Target, a type I cysteine dioxygenase from Actinopolymorpha rutila: MEPMMITKTSTGMISGTAQQDLSMLAKLVQEVADDTARWRPLVRFRPGKRWWARLFANDHVDVWLLTWLSTQATELHDHGDSAGAFTVVAGALDEIRPDERGALTSQVLTVGKTGRVAVGNVHDVRNNHAAPAISIHAYSPRITRMTYYRHGPNGLSVARTDVTDEPEQDPLPERP

Starting binder, a 112-residue nanobody numbered sequentially rather than by an antibody scheme: EVQLVESGGGLVQAGGSLRLSCVASGITLGDNILAWYRQPPGNERDWVATINGGVTDYADSVKGRFTVSRDNAKNTLYLQMNSLEPEDTATYYCWDDDAQIWGQGTLVTVSS

Structure prediction before any mutation:
Amino acid sequence: MEPMMITKTSTGMISGTAQQDLSMLAKLVQEVADDTARWRPLVRFRPGKRWWARLFANDHVDVWLLTWLSTQATELHDHGDSAGAFTVVAGALDEIRPDERGALTSQVLTVGKTGRVAVGNVHDVRNNHAAPAISIHAYSPRITRMTYYRHGPNGLSVARTDVTDEPEQDPLPERP
Amino acid sequence: EVQLVESGGGLVQAGGSLRLSCVASGITLGDNILAWYRQPPGNERDWVATINGGVTDYADSVKGRFTVSRDNAKNTLYLQMNSLEPEDTATYYCWDDDAQIWGQGTLVTVSS
């Protein structure tokens, strides 16, 4: 894997544009995934809502570990002003996206596959499989809001916008 | 070849107990994340319990009655099932996260 290359910028190493660099985020989630000692001992599962933990955060990026029992899912949403990437480290996840005409399309992400979510992209992620799934997600800048959408005959409409920096409304305590 | 083989299922009266075993061959269970699932007749496969190192998680319907454990010397995952109810009737499967495989299942029938 080639090292991250920052195209010339007069302002320094990390700029606002670099915070939204999908290639950097995709590389980051894969590097975290490959370092299994970093995440594997933390993994839990819970019924109802997805279990999650924050693996790492700084002023620029936020990295989460999520588990998905069968049927656990998000809703159609975006990440506000943040871009994101996620990779599957166990099981499989379905990612659902609207196409140009607003119709929903789906792809399956298996172990080692990475989903990329540009600023403003809408997606829904779910475990439609019997086996449990585990995924690692990175966002830049850190999420401050999410907008949720309904899909209807005329495409997407806004359902709500939440001010939040977490994947679920009832966060789990971090483990030591 | 890599296999998980469940055993210990059978017919039991409500209120009774069973211990299921899942023996691995071709892999070492070690620190893998391991799970028990069950599939009731005519239904989808449901999560029962997970063990990761020394940490266990349980479905709400079995919490307090079922205990998952592992014996690394025997390369075996166990599910101790106490206070069984007719709703626990299902084929029980084990799953290993590293190999991404299921066992063949063992049938548990709980009669009223």
């Amino acid at each position: 894997m080639e090292p991250m290359m920052i195209t010339k910028t007069s302002t320094g190493m990390i700029s606002g544009t670099a915070q939204q660099d999908l290639s950097m985020l995709a590389k980051l989630v894969q590097e975290v995934a490959d370092d299994t000692a970093r995440w594997r001992p933390l993994v839990r599962f819970r019924p109802g809502k997805r279990w999650w933990a924050r693996l790492f955060a700084n002023d620029h990026v936020d990295v989460w570990l999520l588990t998905w029992l069968s049927t656990q899912a998000t809703e159609l949403h975006d990440h506000g002003d943040s871009a994101g990437a996620f990779t599957v480290v166990a099981g499989a996840l379905d990612e659902i996206r609207p196409d140009e005409r607003g119709a929903l399309t789906s792809q399956v992400l298996t172990v080692g596959k990475t989903g990329r979510v540009a600023v403003g992209n809408v997606h829904d992620v779910r475990n439609n499989h019997a086996a449990p799934a585990i995924s690692i997600h990175a966002y830049s800048p850190r999420i401050t809001r999410m907008t949720y959408y309904r899909h209807g005959p005329n495409g997407l409409s806004v359902a709500r916008t939440d001010v939040t920096d977490e994947p679920e409304q009832d966060p789990l305590p971090e483990r030591p | 070849e890599v296999q998980l083989v469940e055993s210990g299922g059978g017919l039991v009266q409500a209120g009774g107990s069973l211990r299921l075993s899942c023996v691995a061959s071709g892999i070492t269970l070690g620190d893998n994340i391991l799970a028990w699932y069950r599939q009731p007749p005519g239904n989808e496969r449901d999560w029962v319990a997970t063990i990761n190192g020394g940490v266990t998680d349980y479905a709400d319907s079995v919490k307090g009655r079922f205990t998952v454990s592992r014996d690394n010397a025997k390369n075996t995952l166990y599910l101790q099932m106490n206070s069984l109810e007719p709703e626990d009737t299902a084929t029980y499967y084990c799953w290993d996260d590293d190999a991404q495989i299921w066992g063949q299942g063992t049938l548990v029938t709980v009669s009223s």

The site centres on target residues Arg40 to Pro47, where a helix runs into a loop, and includes target Leu69 and the patches around Gly91 and Pro132. The starting nanobody lays CDR2 along the first stretch, with Asn52 and Asp57 hydrogen bonding to the target backbone. In CDR3, Asp97 and Asp98 pair with target Arg40, and Gln100 reaches target Gly91. Aromatic binder residues, mostly from the framework, cover the neighbouring nonpolar surface.

All structures and outcomes here are computed rather than measured, with changes in binding read from how a structure prediction model rates each variant's interface. Each round mutates the best design so far, called the baseline.

## Round 1: Asn52Phe and Asp97Asn

Combining Asn52Phe in CDR2 with Asp97Asn in CDR3 makes predicted affinity much lower. In the baseline, Asn52 hydrogen bonds to the backbone of target Arg40 and Val43, while Asp97 forms a salt bridge with that arginine. A phenyl ring cannot supply those hydrogen bonds, and asparagine has no charge for the bridge. Either loss could matter, but the variant cannot be placed reliably on the target, so its contacts are unknown.

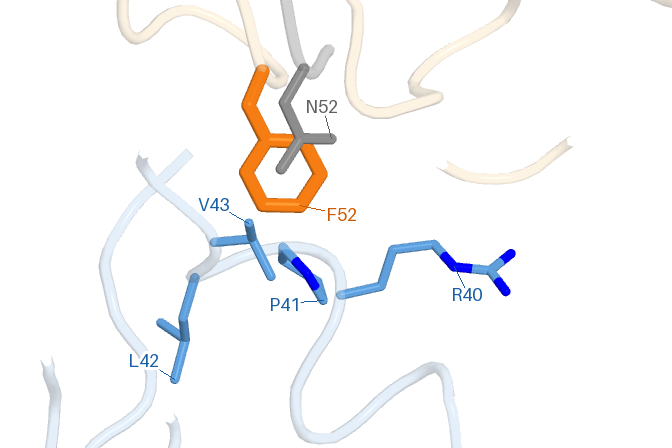
Asn52Phe beside target Arg40 to Val43, with the old side chain in gray, the new one in orange and target residues in blue. Each close-up shows one of several predicted models, with close polar atoms joined by dashes; the text counts only contacts that most of the models share.

## Round 2: Asn32Tyr and Asp97Gln

The variant with Asn32Tyr and Asp97Gln is a poorer predicted binder. In CDR1, Asn32 only grazes target Arg40, whereas tyrosine rests against both Arg40 and Pro41. Binder position 97 trades its salt bridge for contact with target Ala90. The added packing may fail to repay the lost charge pairing, although the two effects cannot be separated.

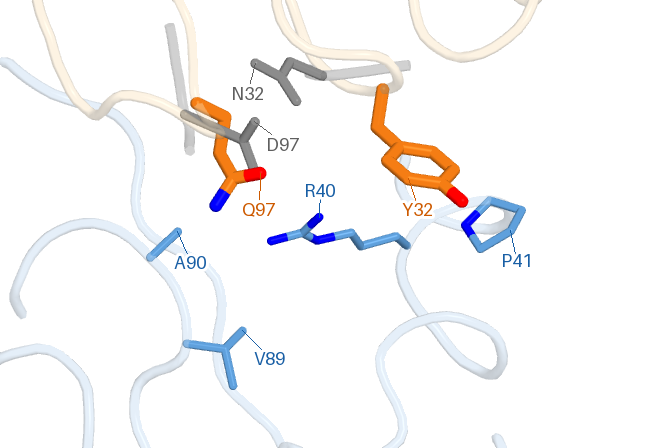
Asn32Tyr and Asp97Gln with target Arg40, Pro41, Val89 and Ala90.

## Round 3: Val55Thr

Val55Thr in CDR2 leaves predicted affinity essentially unchanged. Both side chains lie against target Arg44. They share a branched shape and similar size, which probably lets a hydroxyl replace a methyl group without disturbing the contact. The baseline keeps valine.

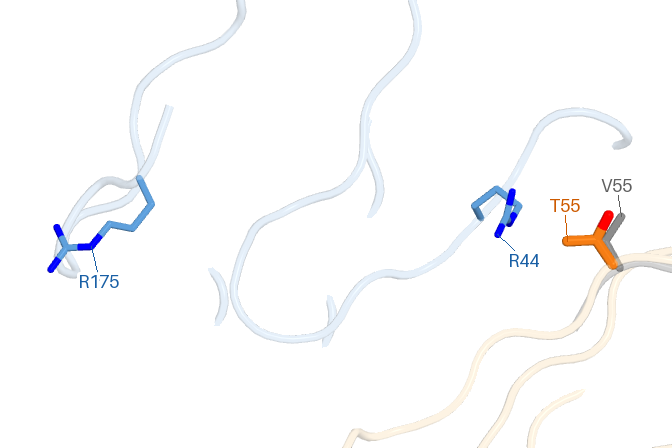
Val55Thr near target Arg44 and Arg175.

## Round 4: Asn52Val and Thr56Trp

With Asn52Val and Thr56Trp, both in CDR2, the modelled interface deteriorates sharply. Valine lacks the amide through which Asn52 binds the target backbone, and tryptophan adds bulk where Thr56 merely brushes target Arg44. No dependable binding arrangement emerges. Lost hydrogen bonding is a plausible cause, as in round 1, but the tryptophan may contribute.

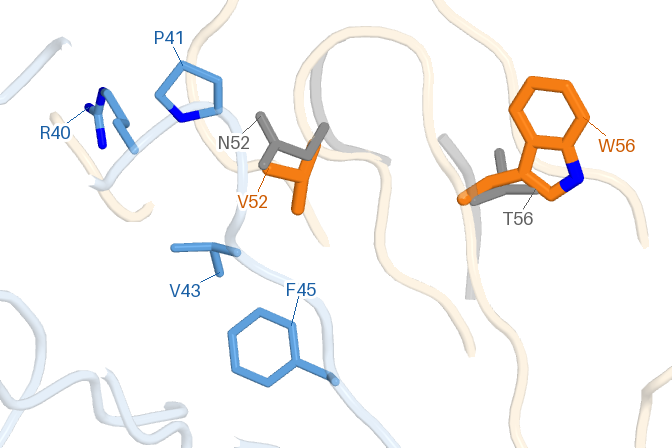
Asn52Val and Thr56Trp, with the variant laid onto the baseline pose beside target Arg40, Pro41, Val43 and Phe45.

## Round 5: Val55Thr and Asp57Tyr

Pairing Val55Thr with Asp57Tyr is expected to reduce affinity greatly. Binder Asp57 normally sits against target Arg44 and Phe45, forming a salt bridge with the former and a hydrogen bond to the backbone of the latter. The variant's placement is too uncertain to show what replaces these contacts. Since Val55Thr alone is neutral, the likely cause is Asp57Tyr, which puts a large uncharged ring where a compact carboxylate fits.

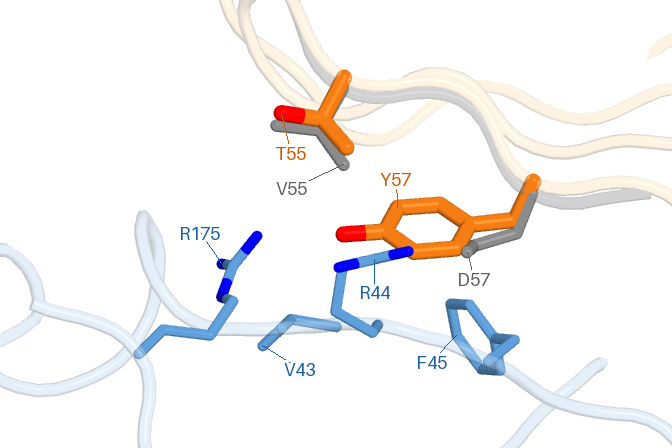
Val55Thr and Asp57Tyr, with the variant superimposed on the baseline pose near target Val43, Arg44, Phe45 and Arg175.

## Round 6: Asn52Pro and Asp97Asn

Predicted affinity is lower with Asn52Pro and Asp97Asn. The proline contacts target Val43 but has no donor for the hydrogen bonds that Asn52 makes. Binder Asn97 loses the bridge to target Arg40 and only skims target Ala90, Pro132 and Ile134. Both positions give up polar interactions for modest contact, so either could account for the decline.

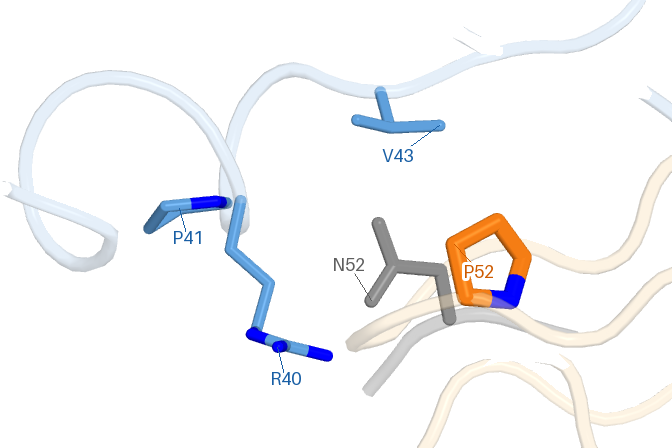
Asn52Pro next to target Arg40, Pro41 and Val43.

## Round 7: Thr56Ala

Thr56Ala gives a better predicted binder and becomes the baseline. This CDR2 position has only marginal contact with target Arg44, both before and after the side chain is trimmed to a methyl group. The contacts do not explain the gain.

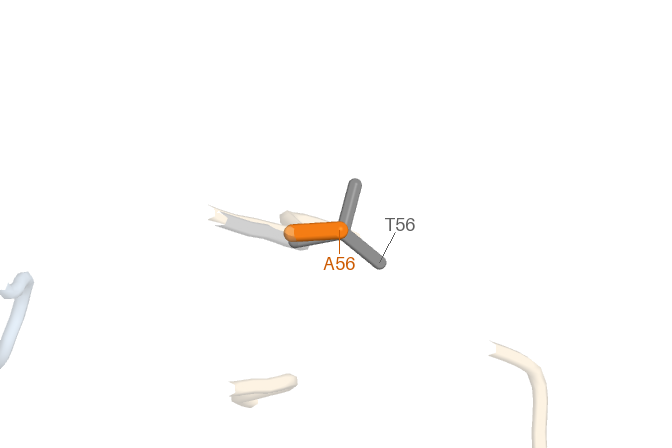
Thr56Ala, with no target residue close enough to be drawn.

## Round 8: Gln100Trp

Gln100Trp in CDR3 makes the modelled interface deteriorate severely. In the baseline, the glutamine lies against target Ala90 and hydrogen bonds to the backbone of target Gly91. Tryptophan still touches that glycine, but the hydrogen bond is gone. A broad aromatic surface appears to be a poor substitute for a flexible amide at this target loop.

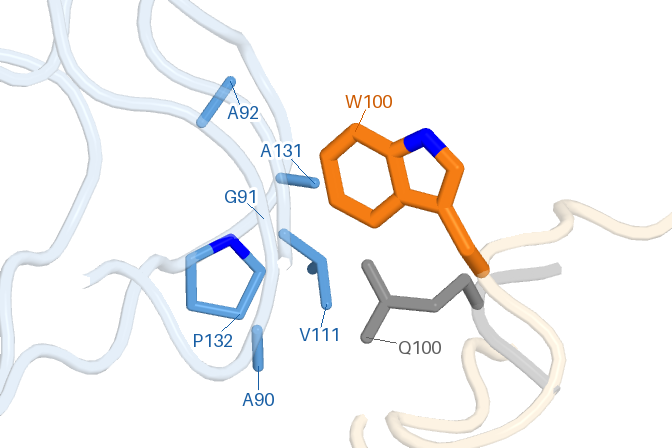
Gln100Trp among target Ala90, Gly91, Ala92, Val111, Ala131 and Pro132.

## Round 9: Leu29Phe and Asp97Ser

Together, Leu29Phe and Asp97Ser are expected to enhance affinity, and both join Thr56Ala in the baseline. Position 29, in CDR1, has no persistent target contact as either residue. Ser97 has none either, so its salt bridge to target Arg40 disappears, but binder Asp31 now pairs with that arginine.

Removing one carboxylate may free the arginine for another, or the phenylalanine may adjust how CDR1 sits. Neither mutation is tested alone, so the gain belongs to the pair.

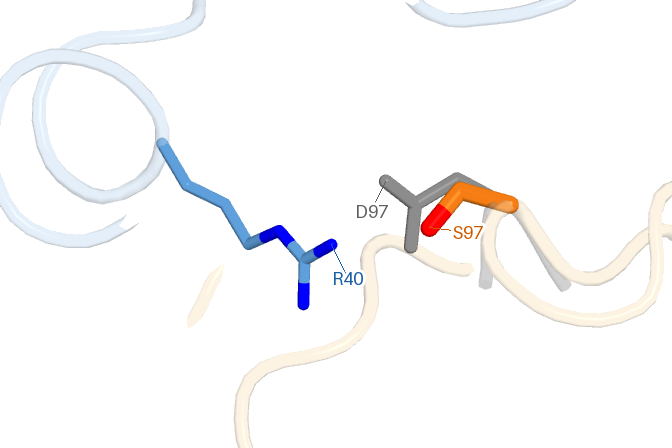
Asp97Ser with target Arg40.

## Round 10: Asn52Asp

Asn52Asp yields a far poorer predicted binder. The hydrogen bonds to the backbone of target Arg40 and Val43 give way to a salt bridge with target Arg46, and the nanobody docks differently. Aspartate is nearly the same shape as asparagine, but its charged side chain cannot donate hydrogen bonds. This suggests that the original arrangement relies on the amide.

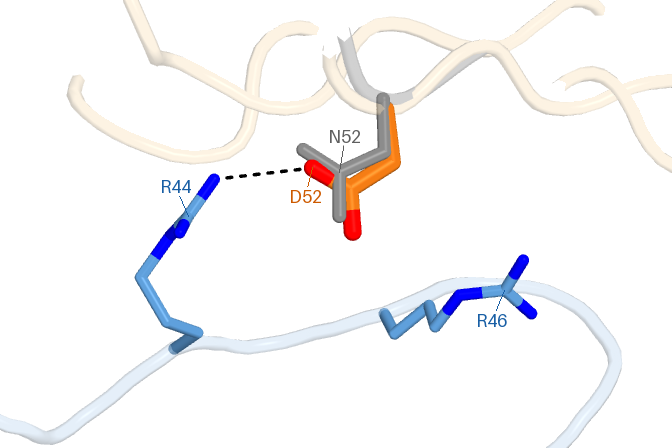
Asn52Asp near target Arg44 and Arg46, with the old binder laid onto the new pose.

## Round 11: Gln100Ile

With Gln100Ile, predicted affinity is much lower. Isoleucine makes no lasting contact with the target, giving up both the packing against target Ala90 and the hydrogen bond to target Gly91. Tryptophan and isoleucine differ widely in shape yet both lose that bond, making it the likely common factor.

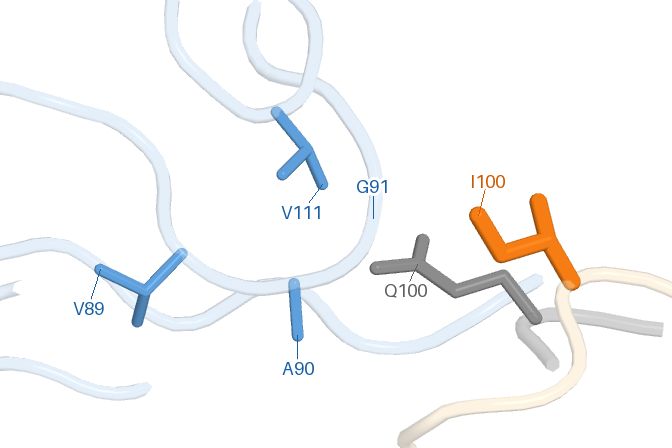
Gln100Ile with target Val89, Ala90, Gly91 and Val111.

## Round 12: Ile33Asn and Tyr58Phe

The modelled interface deteriorates markedly with Ile33Asn in CDR1 and Tyr58Phe in CDR2. Ile33 nestles against target Arg40 and Val43, while the polar asparagine keeps only the valine contact. Binder position 58 stays at the fringe of target Pro47.

Elsewhere, binder Asn52 gains a hydrogen bond to the backbone of target Pro41, and binder Gln100 loses its bond to target Gly91. Reduced hydrophobic packing may shift the wider interface, though the missing tyrosine hydroxyl could also play a part.

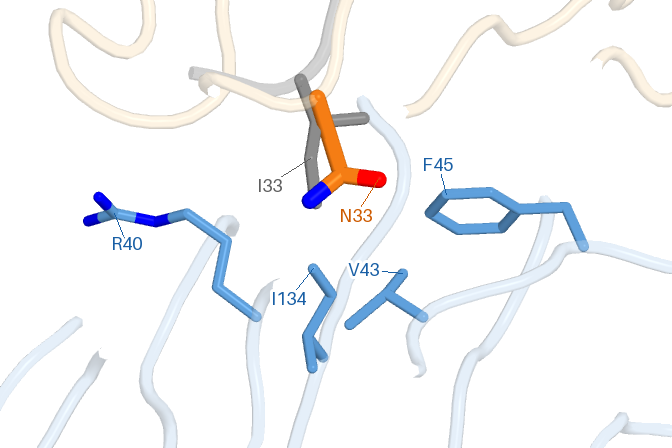
Ile33Asn amid target Arg40, Val43, Phe45 and Ile134.

## Round 13: Tyr58Val and Asp98Trp

Tyr58Val with Asp98Trp is expected to reduce affinity substantially. Valine loses the tyrosine's faint contact with target Pro47. In CDR3, the salt bridge from Asp98 to target Arg40 becomes a glancing touch from tryptophan. The lost charge pair is the more obvious explanation, but removing the ring at binder position 58 might also unsettle CDR2.

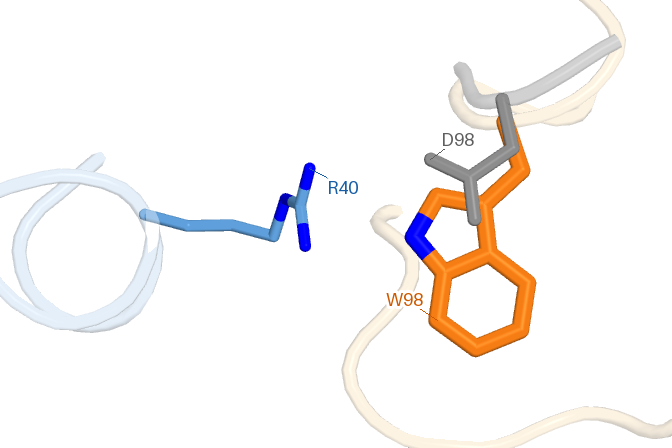
Asp98Trp beside target Arg40.

## Round 14: Asp31Lys

Predicted affinity holds about steady with Asp31Lys in CDR1. The aspartate's packing and salt bridge with target Arg40 are replaced by a backbone hydrogen bond to the same residue. Tolerance of a charge reversal suggests that the bridge gained in round 9 is dispensable, perhaps because flexible lysine can turn its charge away. Asp31 stays in the baseline.

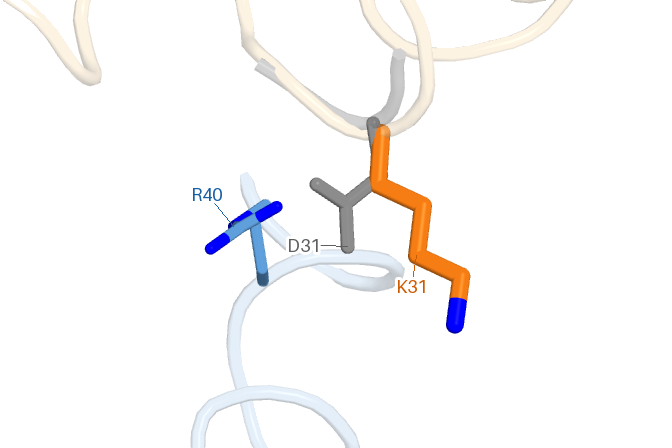
Asp31Lys near target Arg40.

## Round 15: Asp98Glu and Gln100Ile

The CDR3 mutations Asp98Glu and Gln100Ile produce a much poorer predicted binder. Glutamate preserves the salt bridge with target Arg40 despite its extra length, while isoleucine again loses hold of target Ala90 and Gly91. Gln100Ile alone causes a large drop in round 11 and is enough to explain this one. The effect of the glutamate remains uncertain.

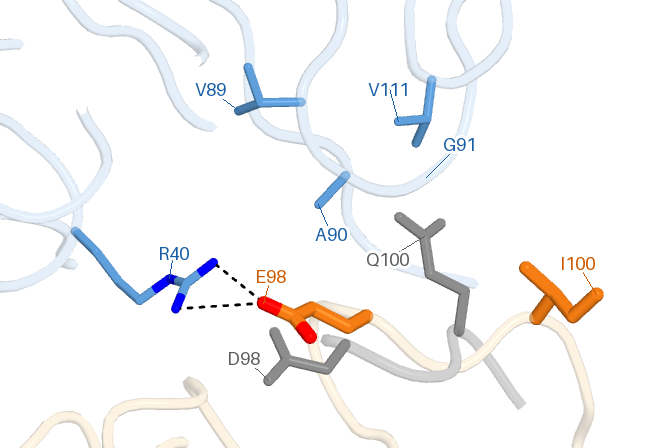
Asp98Glu and Gln100Ile with target Arg40, Val89, Ala90, Gly91 and Val111.

## Round 16: Asp57Gln and Gln100Thr

After Asp57Gln and Gln100Thr, predicted affinity is far lower. Binder Gln57 retains the packing against target Arg44 and Phe45 and the hydrogen bond to the Phe45 backbone, but cannot form the salt bridge. Binder Thr100 no longer engages target Ala90 or Gly91, probably because it is too short. Either loss, or both, could drive the result.

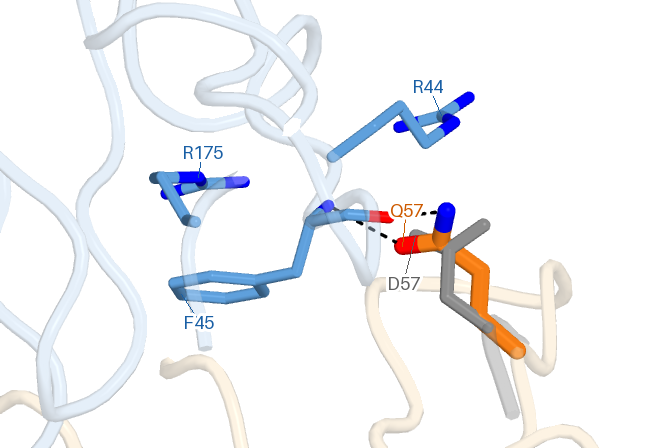
Asp57Gln alongside target Arg44, Phe45 and Arg175.

## Round 17: Asp31Trp

Asp31Trp is expected to reduce affinity. Like lysine, tryptophan exchanges the packing and salt bridge with target Arg40 for a backbone hydrogen bond. Because lysine is tolerated, that exchange alone does not explain the decline. The bulky, rigid ring may be harder to accommodate in CDR1.

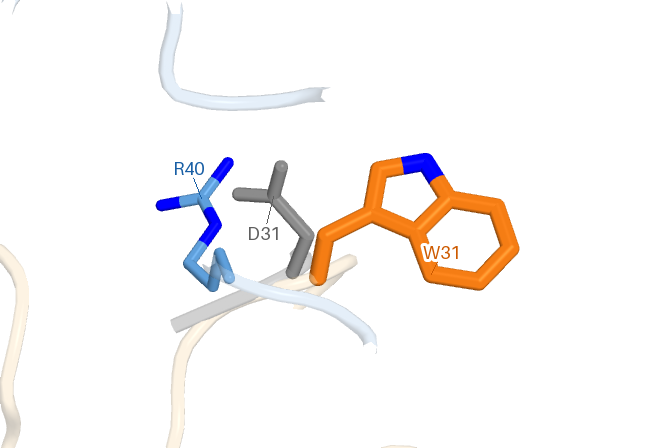
Asp31Trp next to target Arg40.

## Round 18: Ala56Thr

Ala56Thr, which restores the starting residue, leaves the modelled interface about as good as before. Either side chain scarcely reaches target Arg44. The advantage of alanine in round 7 is not evident here, so it may depend on the surrounding sequence. The baseline retains Ala56.

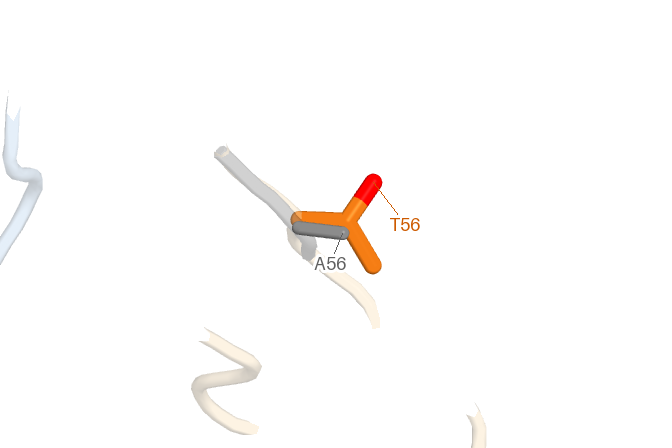
Ala56Thr, with no target residue near enough to be shown.

## The resulting design

The best design carries Leu29Phe, Thr56Ala and Asp97Ser. Its predicted affinity is much higher than that of the starting nanobody, and its interface is modelled with confidence.

Final sequence: EVQLVESGGGLVQAGGSLRLSCVASGITFGDNILAWYRQPPGNERDWVATINGGVADYADSVKGRFTVSRDNAKNTLYLQMNSLEPEDTATYYCWDSDAQIWGQGTLVTVSS

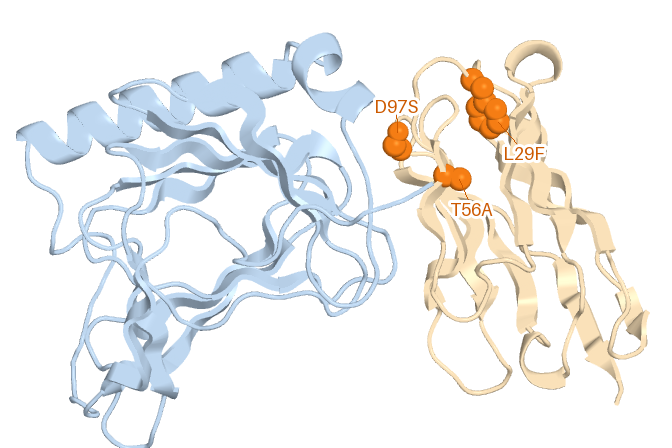
The whole final complex, with the target in pale blue, the binder in pale orange and the side chains that differ from the start as orange spheres.

## What this target wants

The predictions favor amide side chains that reach the target backbone. Binder Asn52 bonds to target Arg40 and Val43, and binder Gln100 to target Gly91, and single mutations at either position are very costly. They also favor binder Asp57 opposite target Arg44 and Phe45. An acid at binder position 98 facing target Arg40, and hydrophobic Ile33 against target Arg40 and Val43, look worth keeping too, although that evidence comes from paired mutations.

Nonpolar packing surrounds these anchors. Binder Trp47 covers target Phe45, Pro47 and Leu69, while binder Tyr37, Trp95 and Trp102 cover target Ala130 to Pro132. These residues are never mutated, so their importance is inferred from the modelled structure alone.

There is more freedom at binder positions 55 (valine or threonine), 56 (alanine or threonine) and 31 (aspartate or lysine, though tryptophan fares worse). Position 97 can give up its charge, at least as serine alongside Phe29. Overall, the predictions favor adjusting residues with little direct contact while preserving the polar anchors, and they disfavor replacing those anchors with aromatic or aliphatic side chains or turning the amide at position 52 into an acid.